Scientist: The target is the B12-binding domain of monomethylamine corrinoid protein 1 from Methanosarcina acetivorans.

Target sequence: TGLAITFVAEGDIHDIGHRLVTTMLGANGFDILDLGTDVLNETVVEEAAKHKGEKVLLVGSALMTTSMLGQKDLMDRLREENLRDSVKCMFGGAPVSSKWIDEIGADATAENAAEAAKVALNIMK

Starting binder: GLEELIEAWKIVQRIMRIVMKEIKEAIQTGEDEELLQRLMSLFAKLQKIDIKLFEMIKEAEAEMAN

The predicted pose of the binder on its target:
Amino acid sequence: TGLAITFVAEGDIHDIGHRLVTTMLGANGFDILDLGTDVLNETVVEEAAKHKGEKVLLVGSALMTTSMLGQKDLMDRLREENLRDSVKCMFGGAPVSSKWIDEIGADATAENAAEAAKVALNIMK
Amino acid sequence: GLEELIEAWKIVQRIMRIVMKEIKEAIQTGEDEELLQRLMSLFAKLQKIDIKLFEMIKEAEAEMAN
Repeated sequence: TGLAITFVAEGDIHDIGHRLVTTMLGANGFDILDLGTDVLNETVVEEAAKHKGEKVLLVGSALMTTSMLGQKDLMDRLREENLRDSVKCMFGGAPVSSKWIDEIGADATAENAAEAAKVALNIMK
Repeated sequence: GLEELIEAWKIVQRIMRIVMKEIKEAIQTGEDEELLQRLMSLFAKLQKIDIKLFEMIKEAEAEMAN
């Protein structure tokens, strides 16, 4: 199925939905690398680079609009490091919309953990 | 104006970080479920305000850019 690298954005330490999403992904056959909360974009990029050539899903969440802006920075960094095509990127959180996903060039969003697992399986095919 | 929207947005962000810290502490202690529920309700209301202010800021910036 692939490796799901899950994280909560830097400056955002709330992990309730994050843990549920991580659990649901594991239950649906993903290998899990849970980076936890308050994760720097640089750390996410480093982990993606270590797994280049594997089927990798980056799963990030943000609870505040300032943390959501960090998702754009992450996408920009992935492009700069020539890693954008190596990964699929799924982002969630209250401020994250389909419009935002399209704007930053990510792959998907989901409204809850059950939907997240279904969307993840679909985009990782 | 735009300056006032940005100031309000920054204030809301600061409050949200404080409430988030309080939620984390309430979860760690586990002793007051009613407090935790009230804090989470407050945070949800702040999230709606945060999102709205962000949208208003983007719209104001777009109008200025032509």

Colleague: Every structure here is predicted, and every verdict on binding comes from scoring those modelled interfaces rather than from measurement.

Scientist: The first trial makes the binder swaps M20Q and E34A. How does it fare?

Colleague: It comes out ahead in the prediction and becomes the current lead. M20, in the binder's first helix, rests against target D12, I13 and M64. Glutamine gives up M64 but adds hydrogen bonds to D12 and the I13 backbone, so an amide plausibly suits this partly polar loop. Binder I23 also reaches target H14. Position 34, in the second helix, has no lasting contact, though its effect isn't separated out.

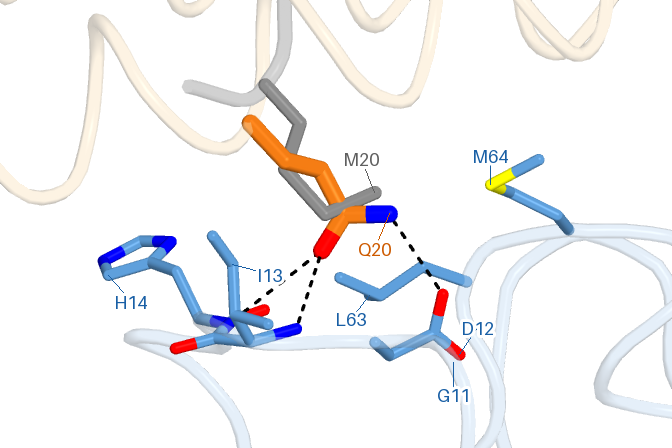
M20Q, with the old side chain gray, the new one orange, and target residues including D12, I13 and M64 blue. The close-ups each come from a single predicted structure, whose polar contacts are dashed; the discussion ignores those that don't recur across predictions.

Scientist: What about W9K, R17M and K21R, all in the first helix?

Colleague: That design is inferior by the score, so the current lead stays. K9 keeps the hydrogen bond to target T65 but loses tryptophan's packing against T66. M17 touches target M64 as arginine does, and R21 settles against target I13. Meanwhile binder Q13 loses its hydrogen bonds to both threonines, which may contribute to the drop.

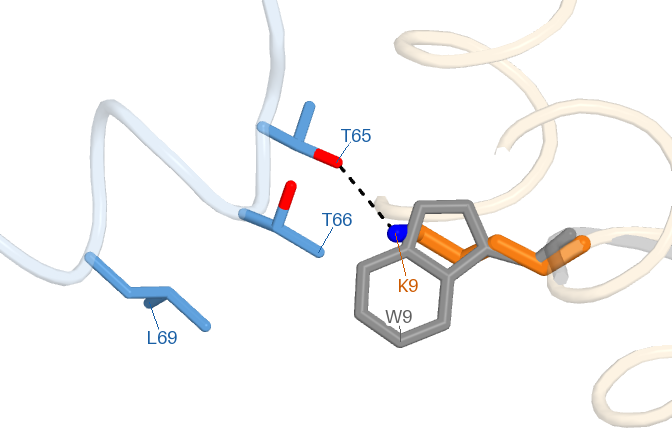
W9K beside target T65, T66 and L69.

Scientist: And Q13Y with F54Y?

Colleague: The prediction is about level, and neither is kept. Y13 still lies against target M64 and T66, but without glutamine's hydrogen bonds to T65 and T66. In the second helix, either ring at 54 covers target T65, M68 and L69.

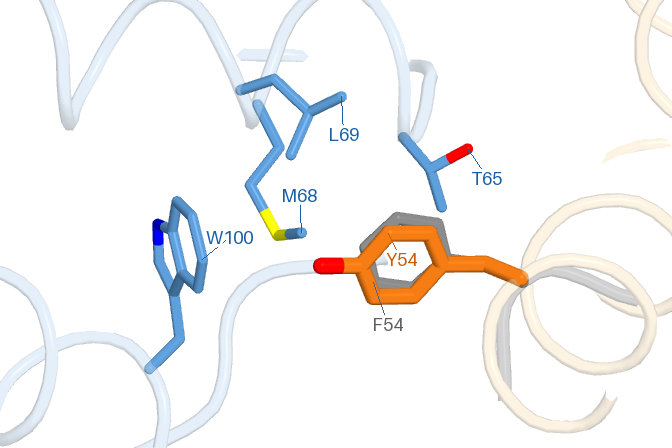
F54Y with target T65, M68, L69 and W100.

Scientist: How does a trial of W9K, K21R, I27D and F54Y do?

Colleague: It is superior by the score, and all four swaps enter the current lead. D27, in the first helix, keeps isoleucine's contact with target I16 and adds a salt bridge to R19, despite the nearby negative charge of target D15. K9 bonds to target T65 but leaves T66, R21 leans on target I13, and Y54 holds target T65 and M68 but not L69. The salt bridge is an attractive explanation, although no variant isolates it.

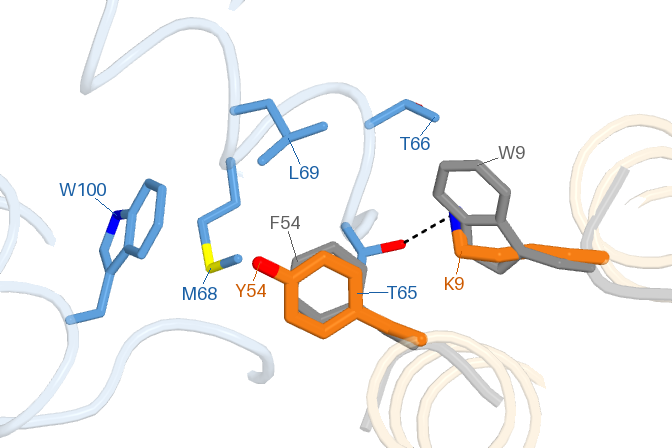
F54Y and W9K near target T65, T66, M68 and L69.

Scientist: What happens with Q13L, I23S, D27E and D50S?

Colleague: The design falls far behind in the prediction and is dropped. It has no reliable placement, so only the old contacts are informative. Binder Q13 and, in the second helix, D50 both hydrogen-bond to target T65, while I23 touches target H14 and D27 pairs with target R19. Leucine's side chain cannot hydrogen-bond and serine is short, so the hold on T65 may be lost.

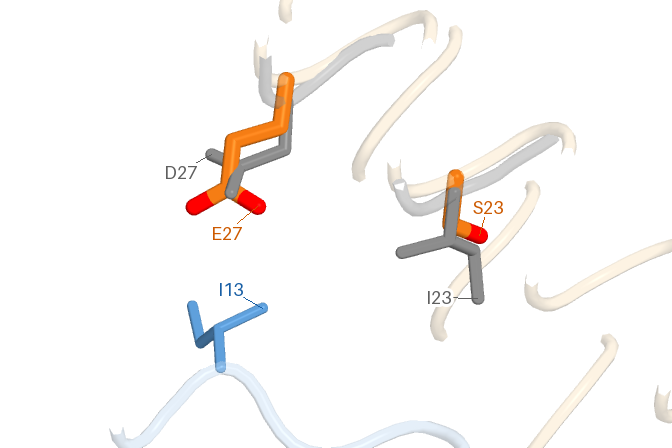
D27E and I23S with target I13, the old binder superimposed on the new pose.

Scientist: Suppose the swaps are D27E, E33Q, A44G and Y54F.

Colleague: That set comes out behind in the prediction and isn't kept. The longer E27 stays near target D15 and I16 but loses the salt bridge to R19, perhaps leaving repulsion uncompensated. F54 regains target L69, and binder K58 pairs with target E103, evidently without making up the difference. Positions 33 and 44 make no consistent contact.

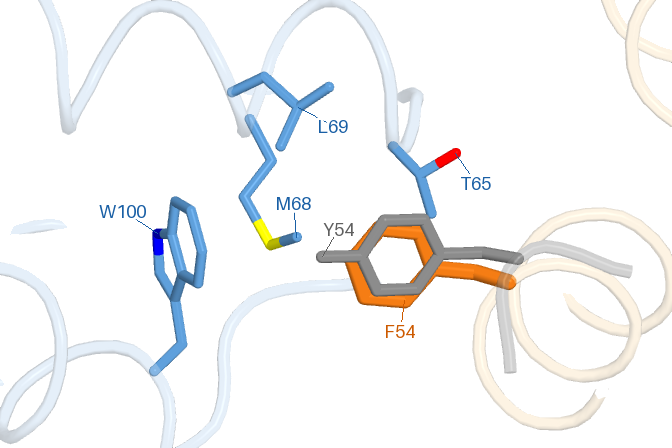
Y54F among target T65, M68, L69 and W100.

Scientist: What of M16I, Q47M and Y54G?

Colleague: By the score it is far inferior, with no dependable pose, and the current lead stands. In that lead, M16 in the first helix touches target M64, Q47 in the second bonds to the backbone of target L63, and Y54 covers target T65 and M68. Methionine lacks glutamine's amide, while glycine removes the ring and tends to loosen helices. Any of these swaps could be responsible.

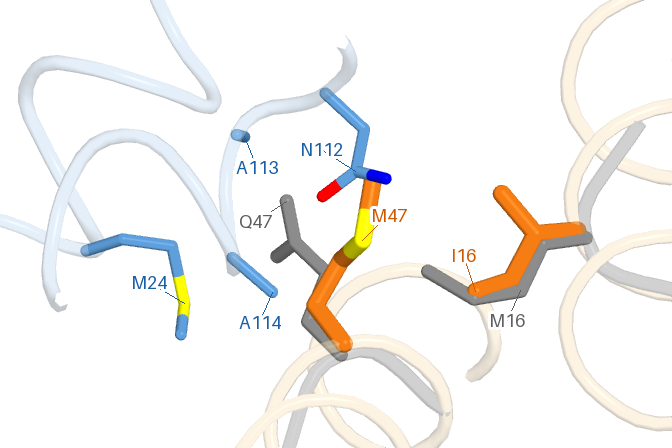
Q47M and M16I with target M24, N112, A113 and A114, the old binder overlaid on the new pose.

Scientist: And M16W together with D27V?

Colleague: This pair lands far behind in the prediction and is discarded. The binder's position becomes uncertain. Tryptophan may be too bulky for methionine's place against target M64, and valine cannot form a salt bridge with target R19.

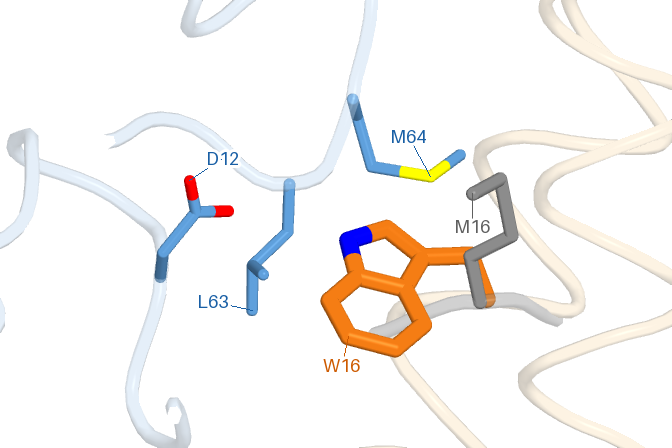
M16W alongside target D12, L63 and M64.

Scientist: How about Q13Y, S41A and E55D?

Colleague: This trial comes out ahead in the prediction, and all three join the current lead. Y13 trades a hydrogen bond to target T65 for packing across both M64 and T66, and binder K9 gains a bond to target T66. A41 and D55, in the second helix, make no regular contact. The ring may fit this surface well, but Q13Y also appears in a level trial, so any benefit seems to depend on context.

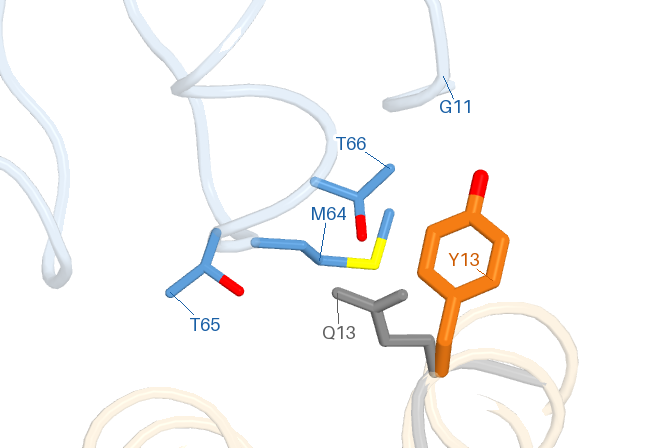
Q13Y next to target M64, T65 and T66.

Scientist: What do R21N, K24L, Q47V and I51M give?

Colleague: A design far inferior by the score, which cannot be placed with confidence and is set aside. In the current lead, R21 and K24 lie along target I13, with K24 also on H14. Binder Q47 bonds to the target L63 backbone, and I51 fits against target A94 and P95. Disturbing both helices' contacts at once may be too much.

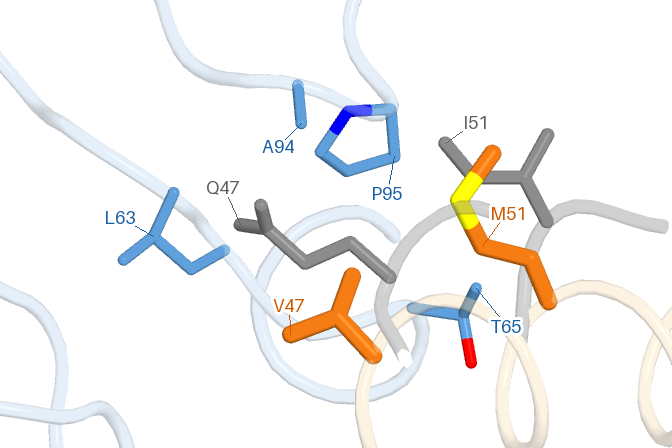
I51M and Q47V with target L63, T65, A94 and P95.

Scientist: And Y13N plus E22K?

Colleague: The score is essentially unchanged, so the current lead remains. The smaller N13 keeps target M64 but not T66, and binder K9 loses its bond to that threonine. Binder Q20 and I23 pick up target H14, possibly compensating. Position 22 has no stable contact either way.

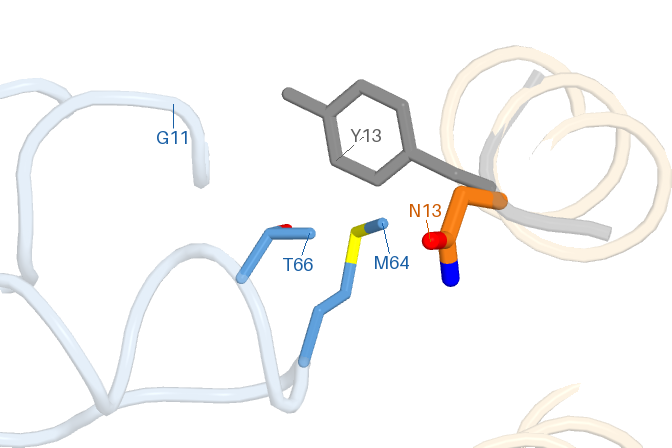
Y13N near target G11, M64 and T66.

Scientist: What if the first helix takes Q20Y, K24Y and D27Y?

Colleague: The prediction puts it far behind, and none is kept. Y20 shifts to target H14 and L63, abandoning the hydrogen bonds to D12 and I13. Y24 loses steady contact altogether. Y27 retains target I16 but neither the bond to H14 nor the salt bridge to R19. Large rings appear to be poor substitutes for these polar partners.

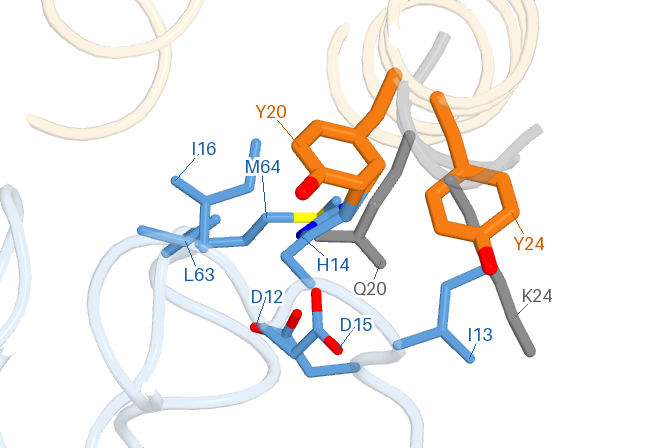
Q20Y and K24Y with target D12, I13, H14 and L63.

Scientist: How do D50A and I51M fare?

Colleague: They are far inferior by the score and are dropped, with no trustworthy pose. Alanine cannot reproduce aspartate's hydrogen bonds to the side chain and backbone of target T65. Flexible methionine may also fit target A94 and P95 less snugly than isoleucine. Every trial altering 50 or 51 drops steeply, though neither is changed alone.

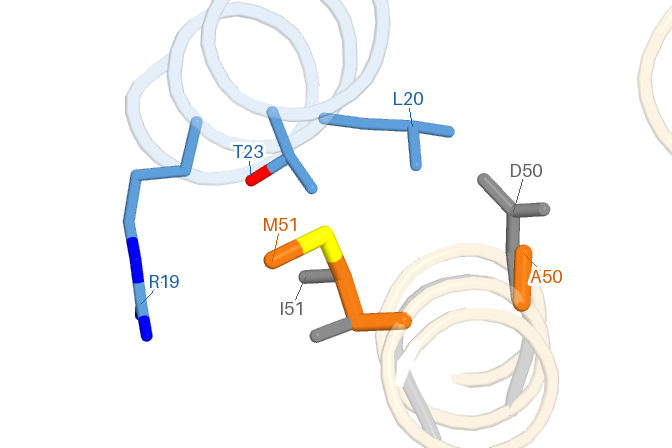
I51M and D50A with target R19, L20 and T23, the old binder superimposed on the new pose.

Scientist: What about E7T, Y54F and A60K?

Colleague: They roughly tie with the current lead in the prediction, and it stays. F54 covers target T65, M68 and L69 just as tyrosine does here, suggesting that the hydroxyl matters little. Binder positions 7 and 60 don't steadily engage the target. Binder Q47 and I51 lose touch with target A94 at no evident cost.

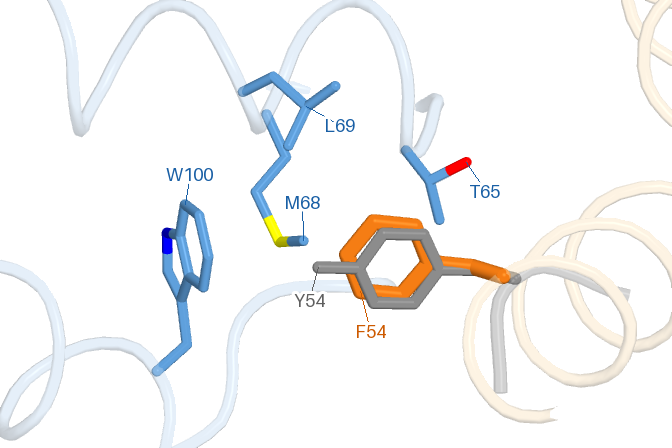
Y54F beside target T65, M68, L69 and W100.

Scientist: And Y13Q, D27E and Y54F?

Colleague: The combination is inferior by the score and isn't adopted. Q13 restores a hydrogen bond to target T65, F54 keeps the ring's contacts, and this time E27 retains the salt bridge to target R19. However, E27 no longer nestles against target H14, binder K24 leaves target I13 and H14, and K9 loses target T66. Those losses may add up, but the contacts single out no cause.

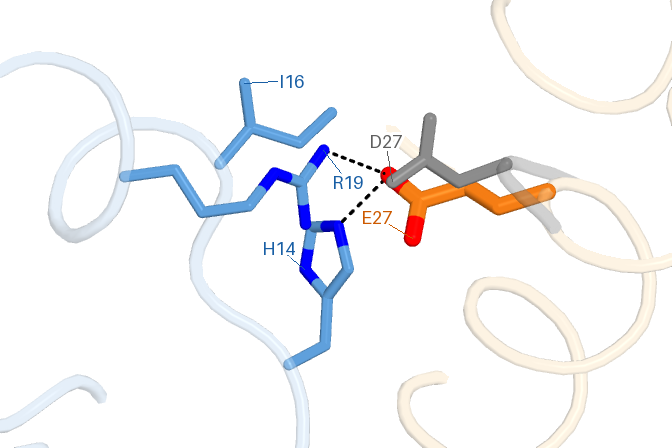
D27E with target H14, I16 and R19.

Scientist: What comes of R17M, A26L and E33P?

Colleague: They come out behind in the prediction, leaving the current lead in place. M17 still meets target M64, and positions 26 and 33 have no persistent contact. Yet binder Q20 loses its hydrogen bond to target D12, and D27 its bond to target H14. Proline might disturb the second helix, but the swapped residues' own contacts don't explain the result.

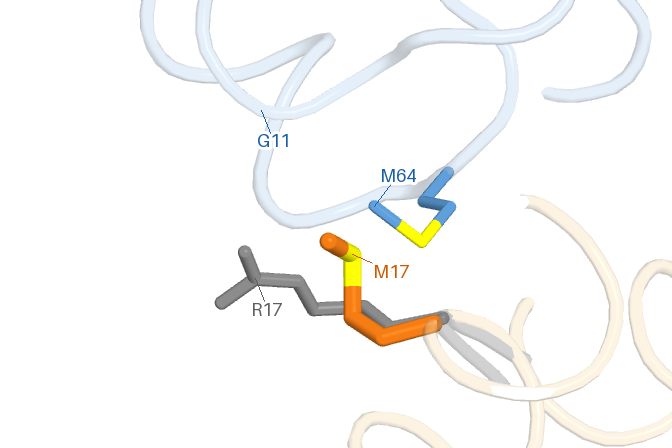
R17M near target G11 and M64.

Scientist: Which design is best overall?

Colleague: The one carrying W9K, Q13Y, M20Q, K21R, I27D, E34A, S41A, F54Y and E55D. It is far superior to the start by the score, and its interface is predicted with confidence.

Final binder: GLEELIEAKKIVYRIMRIVQREIKEADQTGEDEALLQRLMALFAKLQKIDIKLYDMIKEAEAEMAN

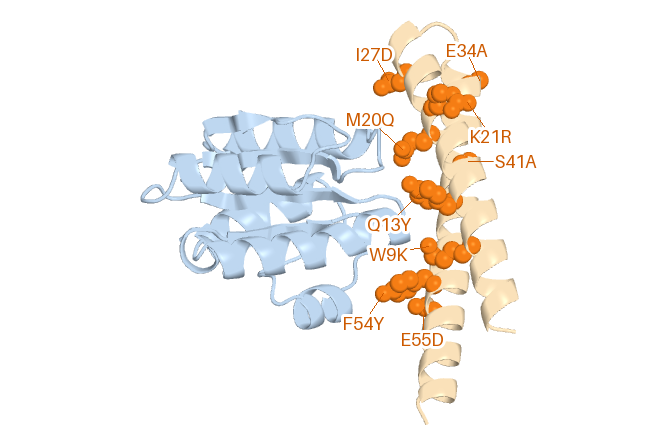
The whole final complex, with the target pale blue, the binder pale orange and side chains that differ from the start as orange spheres.

Scientist: So what does this target want from a binder?

Colleague: Along the target stretch from D12 to R19, the predictions favor polar partners: a glutamine at binder position 20 bonding to D12 and the I13 backbone, and an aspartate at 27 pairing with R19. The long side chains of binder R21 and K24 lie over target I13.

Around target L63 to L69, they favor hydrogen bonds from binder D50, Q47 and K9, surrounded by packing from M16, R17, F43 and an aromatic ring at 54, either tyrosine or phenylalanine. Binder I51 supplies a branched hydrophobic contact with target A94 and P95. Position 13 is more forgiving, with tyrosine and asparagine designs scoring alike.

The steepest predicted losses accompany replacing M16, Q47, D50 or I51, removing the ring at 54, or filling 20, 24 and 27 with tyrosines. Designs with D27E or R17M also consistently come out behind. Since these swaps all arrive in groups, each is a reason for caution, with its individual effect still uncertain.